# Side-chain replacements in a nanobody against a UPF0033 protein

The target was a UPF0033 domain-containing protein from Betaproteobacteria, or possibly one domain of it.

Target sequence: MNVSDPVSGLPEFQHEVDASGLTCPLPILRAKKALAQMESGQVLRVATTDPKATRDFQAFAKQSGNALLAQHDNNQGTVLHFLRRR

Starting nanobody: QWQLVESGGGLVQAGGSLRLSCTASGFTISSVDTGWYRQTAGNEREWVAFIFADGFIFYADSVKGRFTISRDNAKNTVYLQMNSLKPEDTAVYYCATDDIEDVDFPDYWGQGTPVTVSS

Here is the predicted structure of the unmutated complex.
């Protein structure tokens, strides 16, 4: 029943954003809004379906200082991005 | 009422530079996130660069290193300095604000300023 189980090798997270169906740059904007409301060190999981999002979140992490801990492709069109609030 | 007016577009040779301006009226530009988008004929608009209210700047990979976004709060204006222009930068350029309270984005758009880069 717990969907945030770290045993799967993915980071634990405290917040999530579902950005499925949104196209660039909306997933980044949603993630930035969510991160701004989080405490430093908390992890945000963002779900996306836009193929450009993988590269966008890599660039976002580099440029913002939030750590990109993992990106997990479920091979069904969704990628999960894990960002630690700086 | 909130308005955005783009200016600065025109015809320029490849390798040249242009500076676009986006001037806000009815609100304070530094209190919102502002982005530049561009659209070529037959294609969807693509984002180019954003400057967030807190000053964070984010560029699309295709323009990073060539374009610079900036904000002048005294003039209530966001700029896009476009250097090393290429023919593929030819597009209508729009500025837009992002009030991401809701899913629909952006909330306000300018009329657009056309840029043509000749080879």
């Amino acid at each position: 029943m717990n969907v945030s189980d770290p045993v799967s090798g993915l980071p634990e997270f405290q917040h999530e954003v579902d950005a499925s169906g949104l196209t660039c740059p909306l997933p980044i904007l949603r993630a930035k809004k969510a991160l701004a409301q989080m405490e430093s060190g908390q992890v945000l999981r963002v779900a996306t379906t836009d193929p450009k999002a993988t590269r966008d979140f890599q660039a976002f992490a580099k440029q913002s200082g939030n750590a990109l801990l993992a990106q997990h492709d479920n091979n069904q069109g969704t990628v999960l991005h894990f960002l630690r609030r700086r | 009422q909130w308005q955005l007016v783009e200016s600065g577009g025109g015809l320029v040779q490849a390798g040249g530079s242009l500076r676009l301006s986006c001037t806000a009226s009815g609100f304070t530009i530094s209190s919102v996130d502002t982005g530049w988008y561009r659209q070529t004929a037959g294609n969807e608009r693509e984002w180019v660069a954003f400057i967030f209210a807190d000053g964070f700047i984010f560029y699309a990979d295709s323009v990073k290193g060539r374009f610079t976004i900036s904000r002048d709060n005294a003039k209530n204006t966001v700029y896009l300095q476009m250097n090393s222009l290429k023919p593929e930068d030819t597009a209508v350029y729009y500025c837009a604000t992002d009030d991401i309270e809701d899913v629909d984005f952006p909330d306000y758009w300018g009329q657009g300023t056309p840029v043509t880069v000749s080879s």

The site was mostly helical. On the target, loop residue C24 led into hydrophobic P25, L26, I28 and L29 and basic R30, K32 and K33, while a second stretch supplied K52, D56, A59, F60, Q63 and S64. Numbering runs sequentially along each chain, without an antibody scheme.

All structures and changes in binding were computed, and none was checked by experiment. Each candidate was made from the best design so far, called the parent.

## F58N/V103D

The first candidate changed two binder residues: F58 in CDR2, which lay against target I28, A59 and F60, and V103 in CDR3, which rested on target R30. The predicted effect was negative. No reliable complex emerged. Removing a ring from a hydrophobic patch was a plausible cause, but the two replacements were not separated.

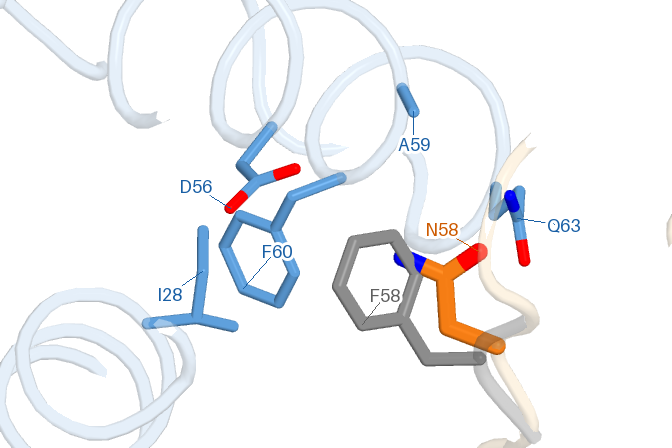
F58N overlaid on the parent's pose, with the old side chain gray, the new one orange, and target I28, D56, A59, F60 and Q63 blue. Each close-up shows one of several predicted models, with close polar atoms joined by dashes; only those that persist from model to model count as bonds in the text.

## F105Y

In CDR3, F105 only grazed target L26. Tyrosine was predicted to be neutral and was not kept. Its ring settled more fully against L26, apparently too small a gain to matter.

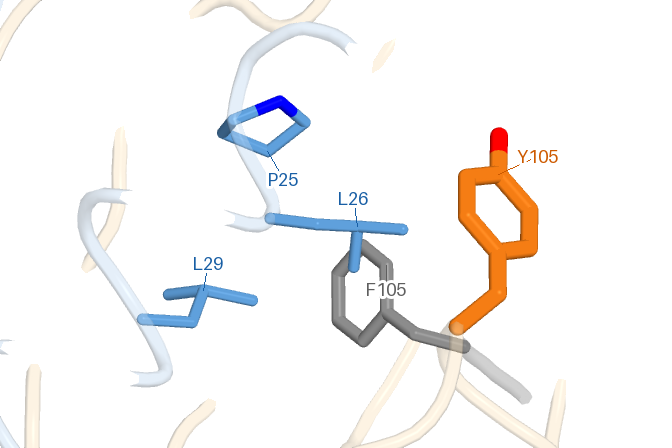
F105Y beside target P25, L26 and L29.

## F52Y

Binder F52, in CDR2, leaned on target L29 and K32. Adding a hydroxyl was predicted to be deleterious. The nanobody could no longer be placed with confidence, perhaps because the hydroxyl found neither room nor a hydrogen-bond partner.

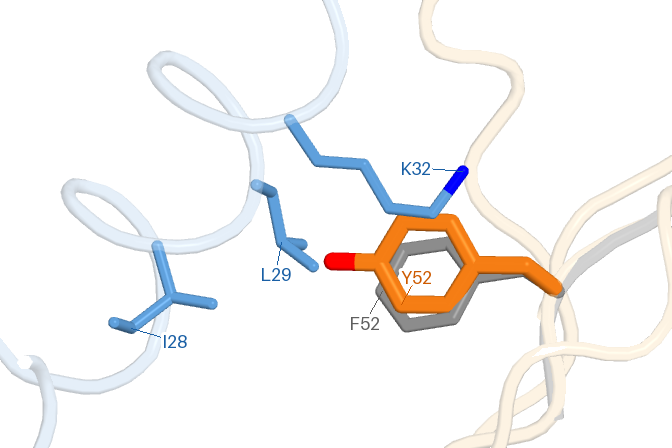
F52Y on the parent's pose, with target I28, L29 and K32.

## D107A

Alanine replaced D107, a CDR3 residue without a consistent target partner. The change was predicted to be neutral, and the parent stayed. Alanine found no partner either, although the backbone of binder Y59 gained a hydrogen bond to target Q63.

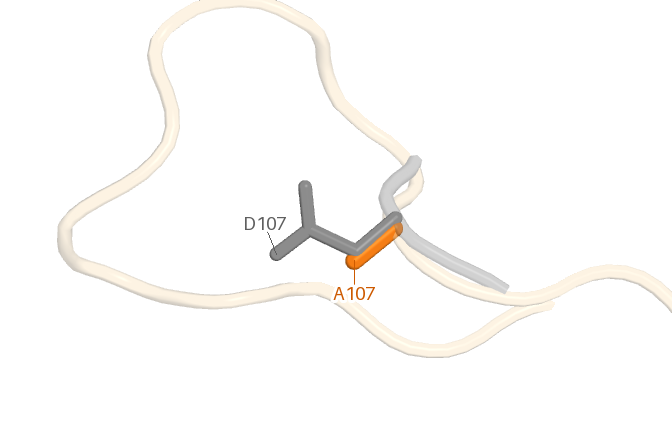
D107A, with no target residue near enough to draw.

## D54K

This replacement reversed the charge of CDR2 residue D54, which formed a salt bridge with target K32. Its predicted effect was negative. The binding mode became uncertain, probably because an attractive pair had become two repelling lysines.

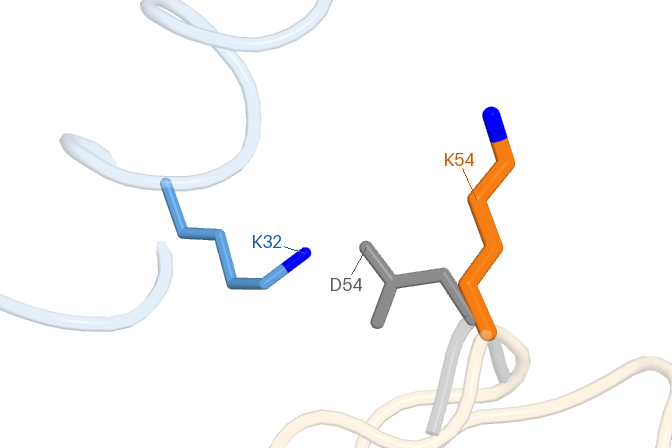
D54K on the parent's pose, with target K32.

## Y59N

Binder Y59 lay in CDR2, just brushing target Q63. Asparagine was predicted to be deleterious and gave no dependable pose. So light a contact did not explain this; the ring may have supported the nanobody's own structure.

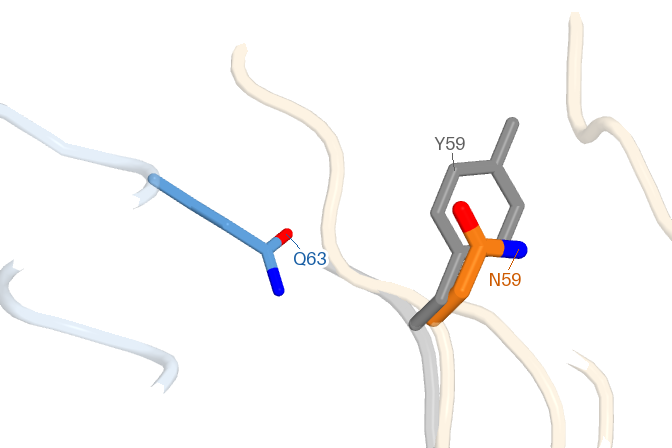
Y59N on the parent's pose, near target Q63.

## F58I

Isoleucine took the place of the binder ring covering target I28, A59 and F60. The predicted effect was negative, leaving the starting design as parent. The complex was poorly defined, suggesting that a branched hydrophobic side chain could not stand in for a broad, flat one.

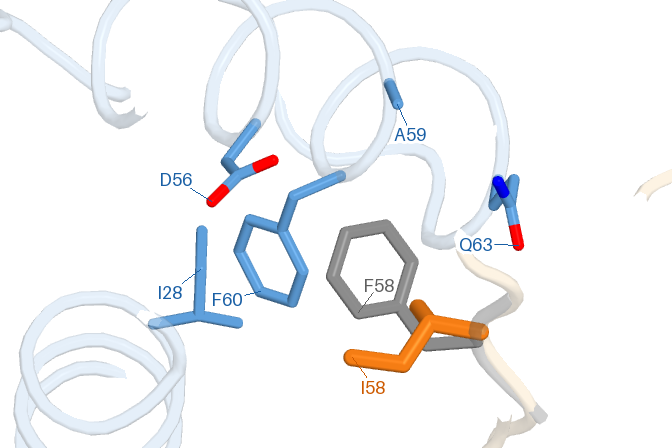
F58I on the parent's pose, facing target I28, A59 and F60.

## D33L/D98W

Two binder aspartates changed together: D33 in CDR1 had no stable target contact, and D98 in CDR3 lay against target L29. The predicted effect was strongly positive, and this candidate became the parent.

The new leucine packed against target P25 and L29, and the tryptophan against P25 and L26. Binder Y37 gained a hydrogen bond to the target C24 backbone, and the binder Y59 backbone gained one to target Q63. Binder F50 traded target L29 for C24, while binder W47 lost target P25. Covering a nonpolar patch with hydrophobic groups probably avoided the cost of stripping water from carboxylates, though neither replacement could be credited alone.

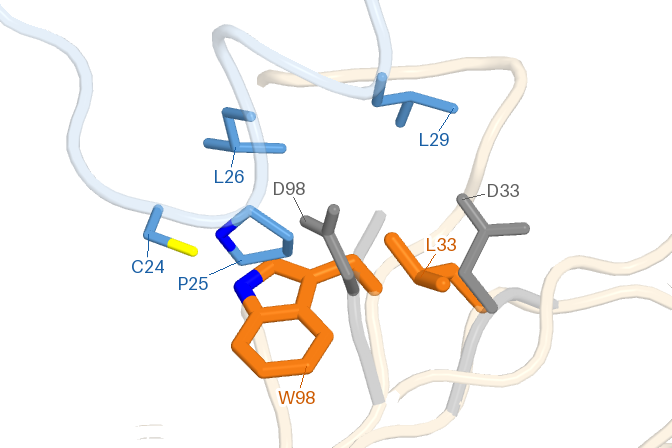
D33L/D98W with target C24, P25, L26 and L29.

## F56L

The CDR2 ring of F56 spanned target K32, F60, Q63 and S64. Leucine was predicted to be deleterious. It kept the other partners but lost K32, and among several shifts elsewhere, binder W98 left target L26. Leucine seemed too small to bridge the two helical stretches.

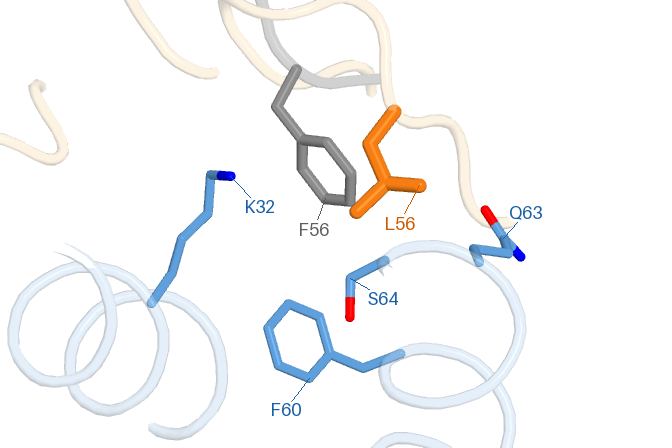
F56L among target K32, F60, Q63 and S64.

## F58K

In this parent, binder F58 touched target Q63 as well as I28, A59 and F60. Lysine had a strongly negative predicted effect. No convincing pose remained, as might follow from putting a flexible, charged side chain on a largely nonpolar surface.

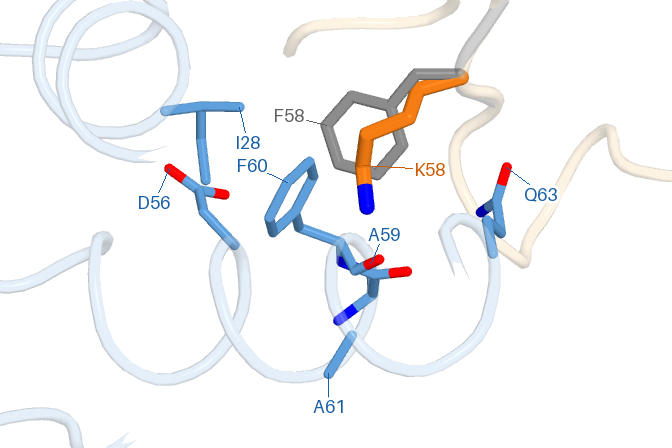
F58K on the parent's pose, with target I28, A59, F60 and Q63.

## F58T

Threonine replaced the same binder ring over target I28, A59, F60 and Q63. It was predicted to be strongly deleterious. The docking was unresolved; a short, partly polar side chain presumably left the patch uncovered.

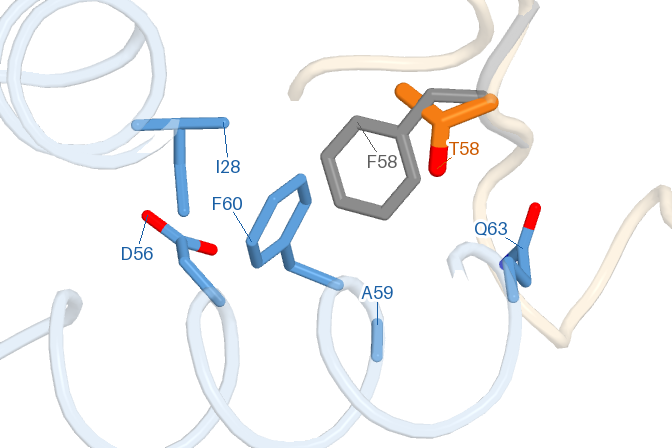
F58T on the parent's pose, near target I28, A59, F60 and Q63.

## I100E

In CDR3, I100 contacted target L29 and hydrogen-bonded through its backbone to target K33. Glutamate was predicted to be beneficial and was carried forward. Both contacts persisted. The negative charge may have suited the target's basic R30, K32 and K33, although no new salt bridge appeared.

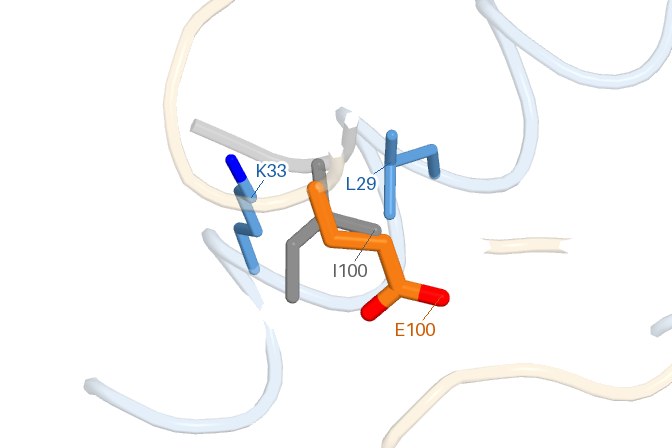
I100E beside target L29 and K33.

## V103Y

Binder V103 now made only glancing contact with target R30. With tyrosine, the predicted effect was negative. The ring merely skimmed target L26, while binder D104 picked up target L22. The extra bulk may have disturbed CDR3 without adding much packing.

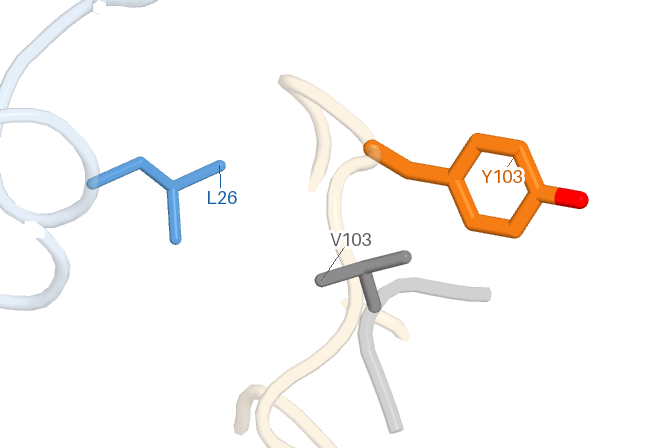
V103Y near target L26.

## I57L

CDR2 residue I57 sat between two interface phenylalanines, scarcely reaching target Q63. Its isomer leucine was predicted to be beneficial and joined the parent. The contact stayed marginal and offered no explanation, though moving the branch point might have helped the neighboring rings settle.

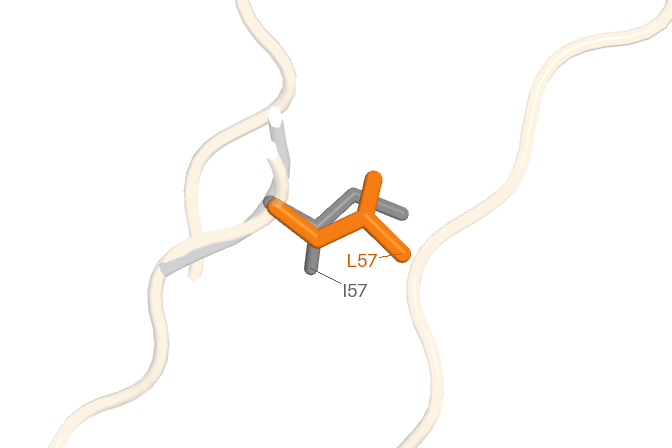
I57L, with no target residue close enough to show.

## F52D

Aspartate replaced the binder ring lying on target L29 and K32. The predicted effect was strongly negative. The aspartate contacted K32 and formed a salt bridge with it, but lost L29, and the pose shifted. Despite some new contacts elsewhere, binder L33 left target P25, and polar links broke from binder E44 to target K52 and binder W47 to target D56. A charge pair apparently could not replace the ring's fit.

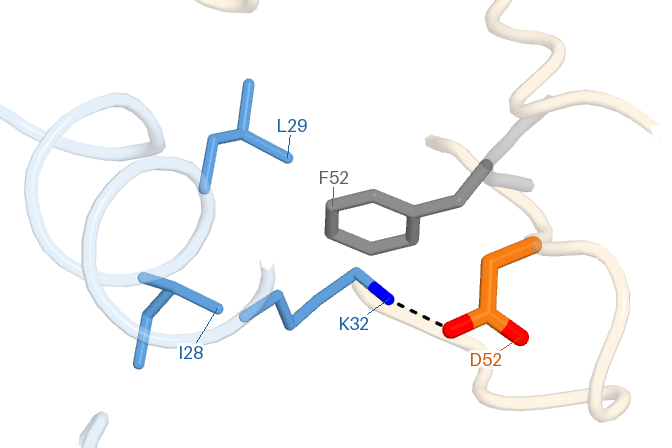
F52D with target I28, L29 and K32.

## A53T

A53, in CDR2, had no persistent contact with the target. Threonine had a positive predicted effect and was retained. It made no steady contact either, so any benefit was presumably indirect, perhaps through the shape of the loop.

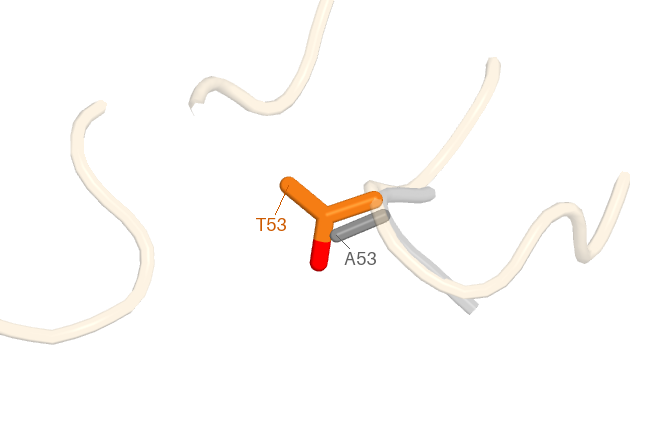
A53T, with no target residue within drawing range.

## F50L

Binder F50, in CDR2, rested on target C24 and P25. Leucine was predicted to be strongly deleterious. It held only P25. Other contacts formed, but binder L33 lost target P25, binder Y37 its hydrogen bond to target C24, and binder E44 its salt bridge to target K52. The ring probably helped seat this whole side of the interface.

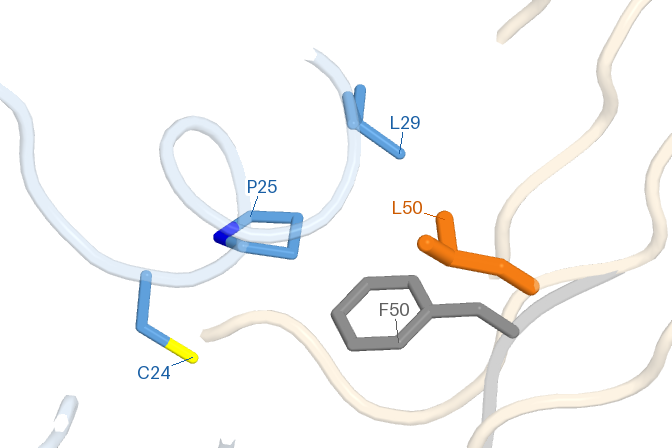
F50L beside target C24, P25 and L29.

## D104E

At the fringe of the interface, CDR3 residue D104 brushed target R30. Lengthening it to glutamate was predicted to be neutral, so the parent stood. The new side chain had no lasting partner, while binder V103 met target L26. The acid's reach seemed unimportant.

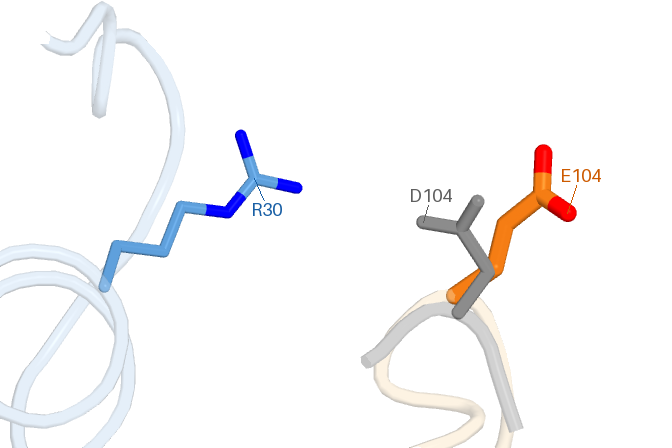
D104E near target R30.

## F58A

Alanine removed the binder ring contacting target I28, A59, F60 and Q63. The predicted effect was strongly negative. As with every other replacement here, no trustworthy pose was found, pointing to a need for the ring's size and shape.

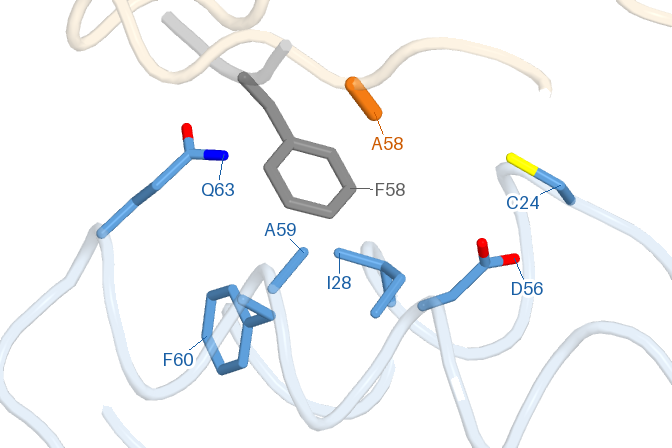
F58A on the parent's pose, with target I28, A59, F60 and Q63.

## The design with D33L/A53T/I57L/D98W/I100E

The best design combined these five replacements. Relative to the start, their predicted effect was strongly positive, and the interface was modelled with confidence.

Final nanobody: QWQLVESGGGLVQAGGSLRLSCTASGFTISSVLTGWYRQTAGNEREWVAFIFTDGFLFYADSVKGRFTISRDNAKNTVYLQMNSLKPEDTAVYYCATWDEEDVDFPDYWGQGTPVTVSS

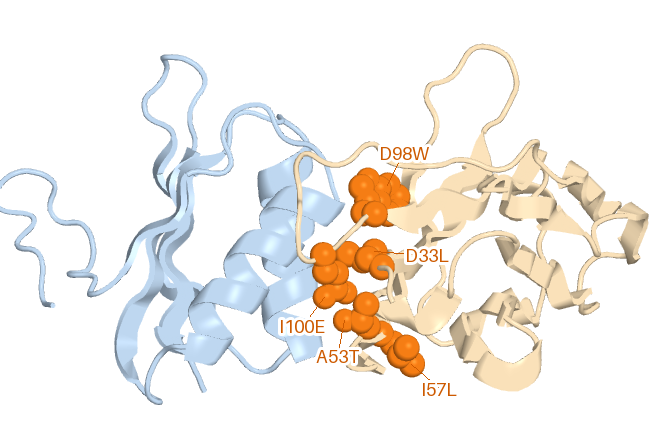
The final complex, with the target pale blue, the binder pale orange, and side chains differing from the start as orange spheres.

The predictions favored a core of binder phenylalanines: F50 on target C24 and P25, F52 on L29 and K32, F56 reaching from K32 to F60, Q63 and S64, and F58 on I28, A59, F60 and Q63. Beside them, the binder's hydrophobic L33 and W98, tested only together, suited target P25, L26 and L29 far better than two aspartates.

Around that core, they favored acids facing target lysines: binder D54 paired with K32, binder E44 paired with K52, and binder E100 lay near K33. Binder Y37, W47 and Y59 supplied hydrogen bonds to target C24, D56 and Q63, respectively. Binder T53 and L57 were preferred for reasons the contacts did not reveal.

The predictions argued against shrinking the core rings or making them polar, even in exchange for a salt bridge. They also disfavored lysine at binder position 54, asparagine at 59 and tyrosine at 103. Overall, they favored broad, well-fitted nonpolar side chains on the target's hydrophobic face, with negative charge kept to the rim.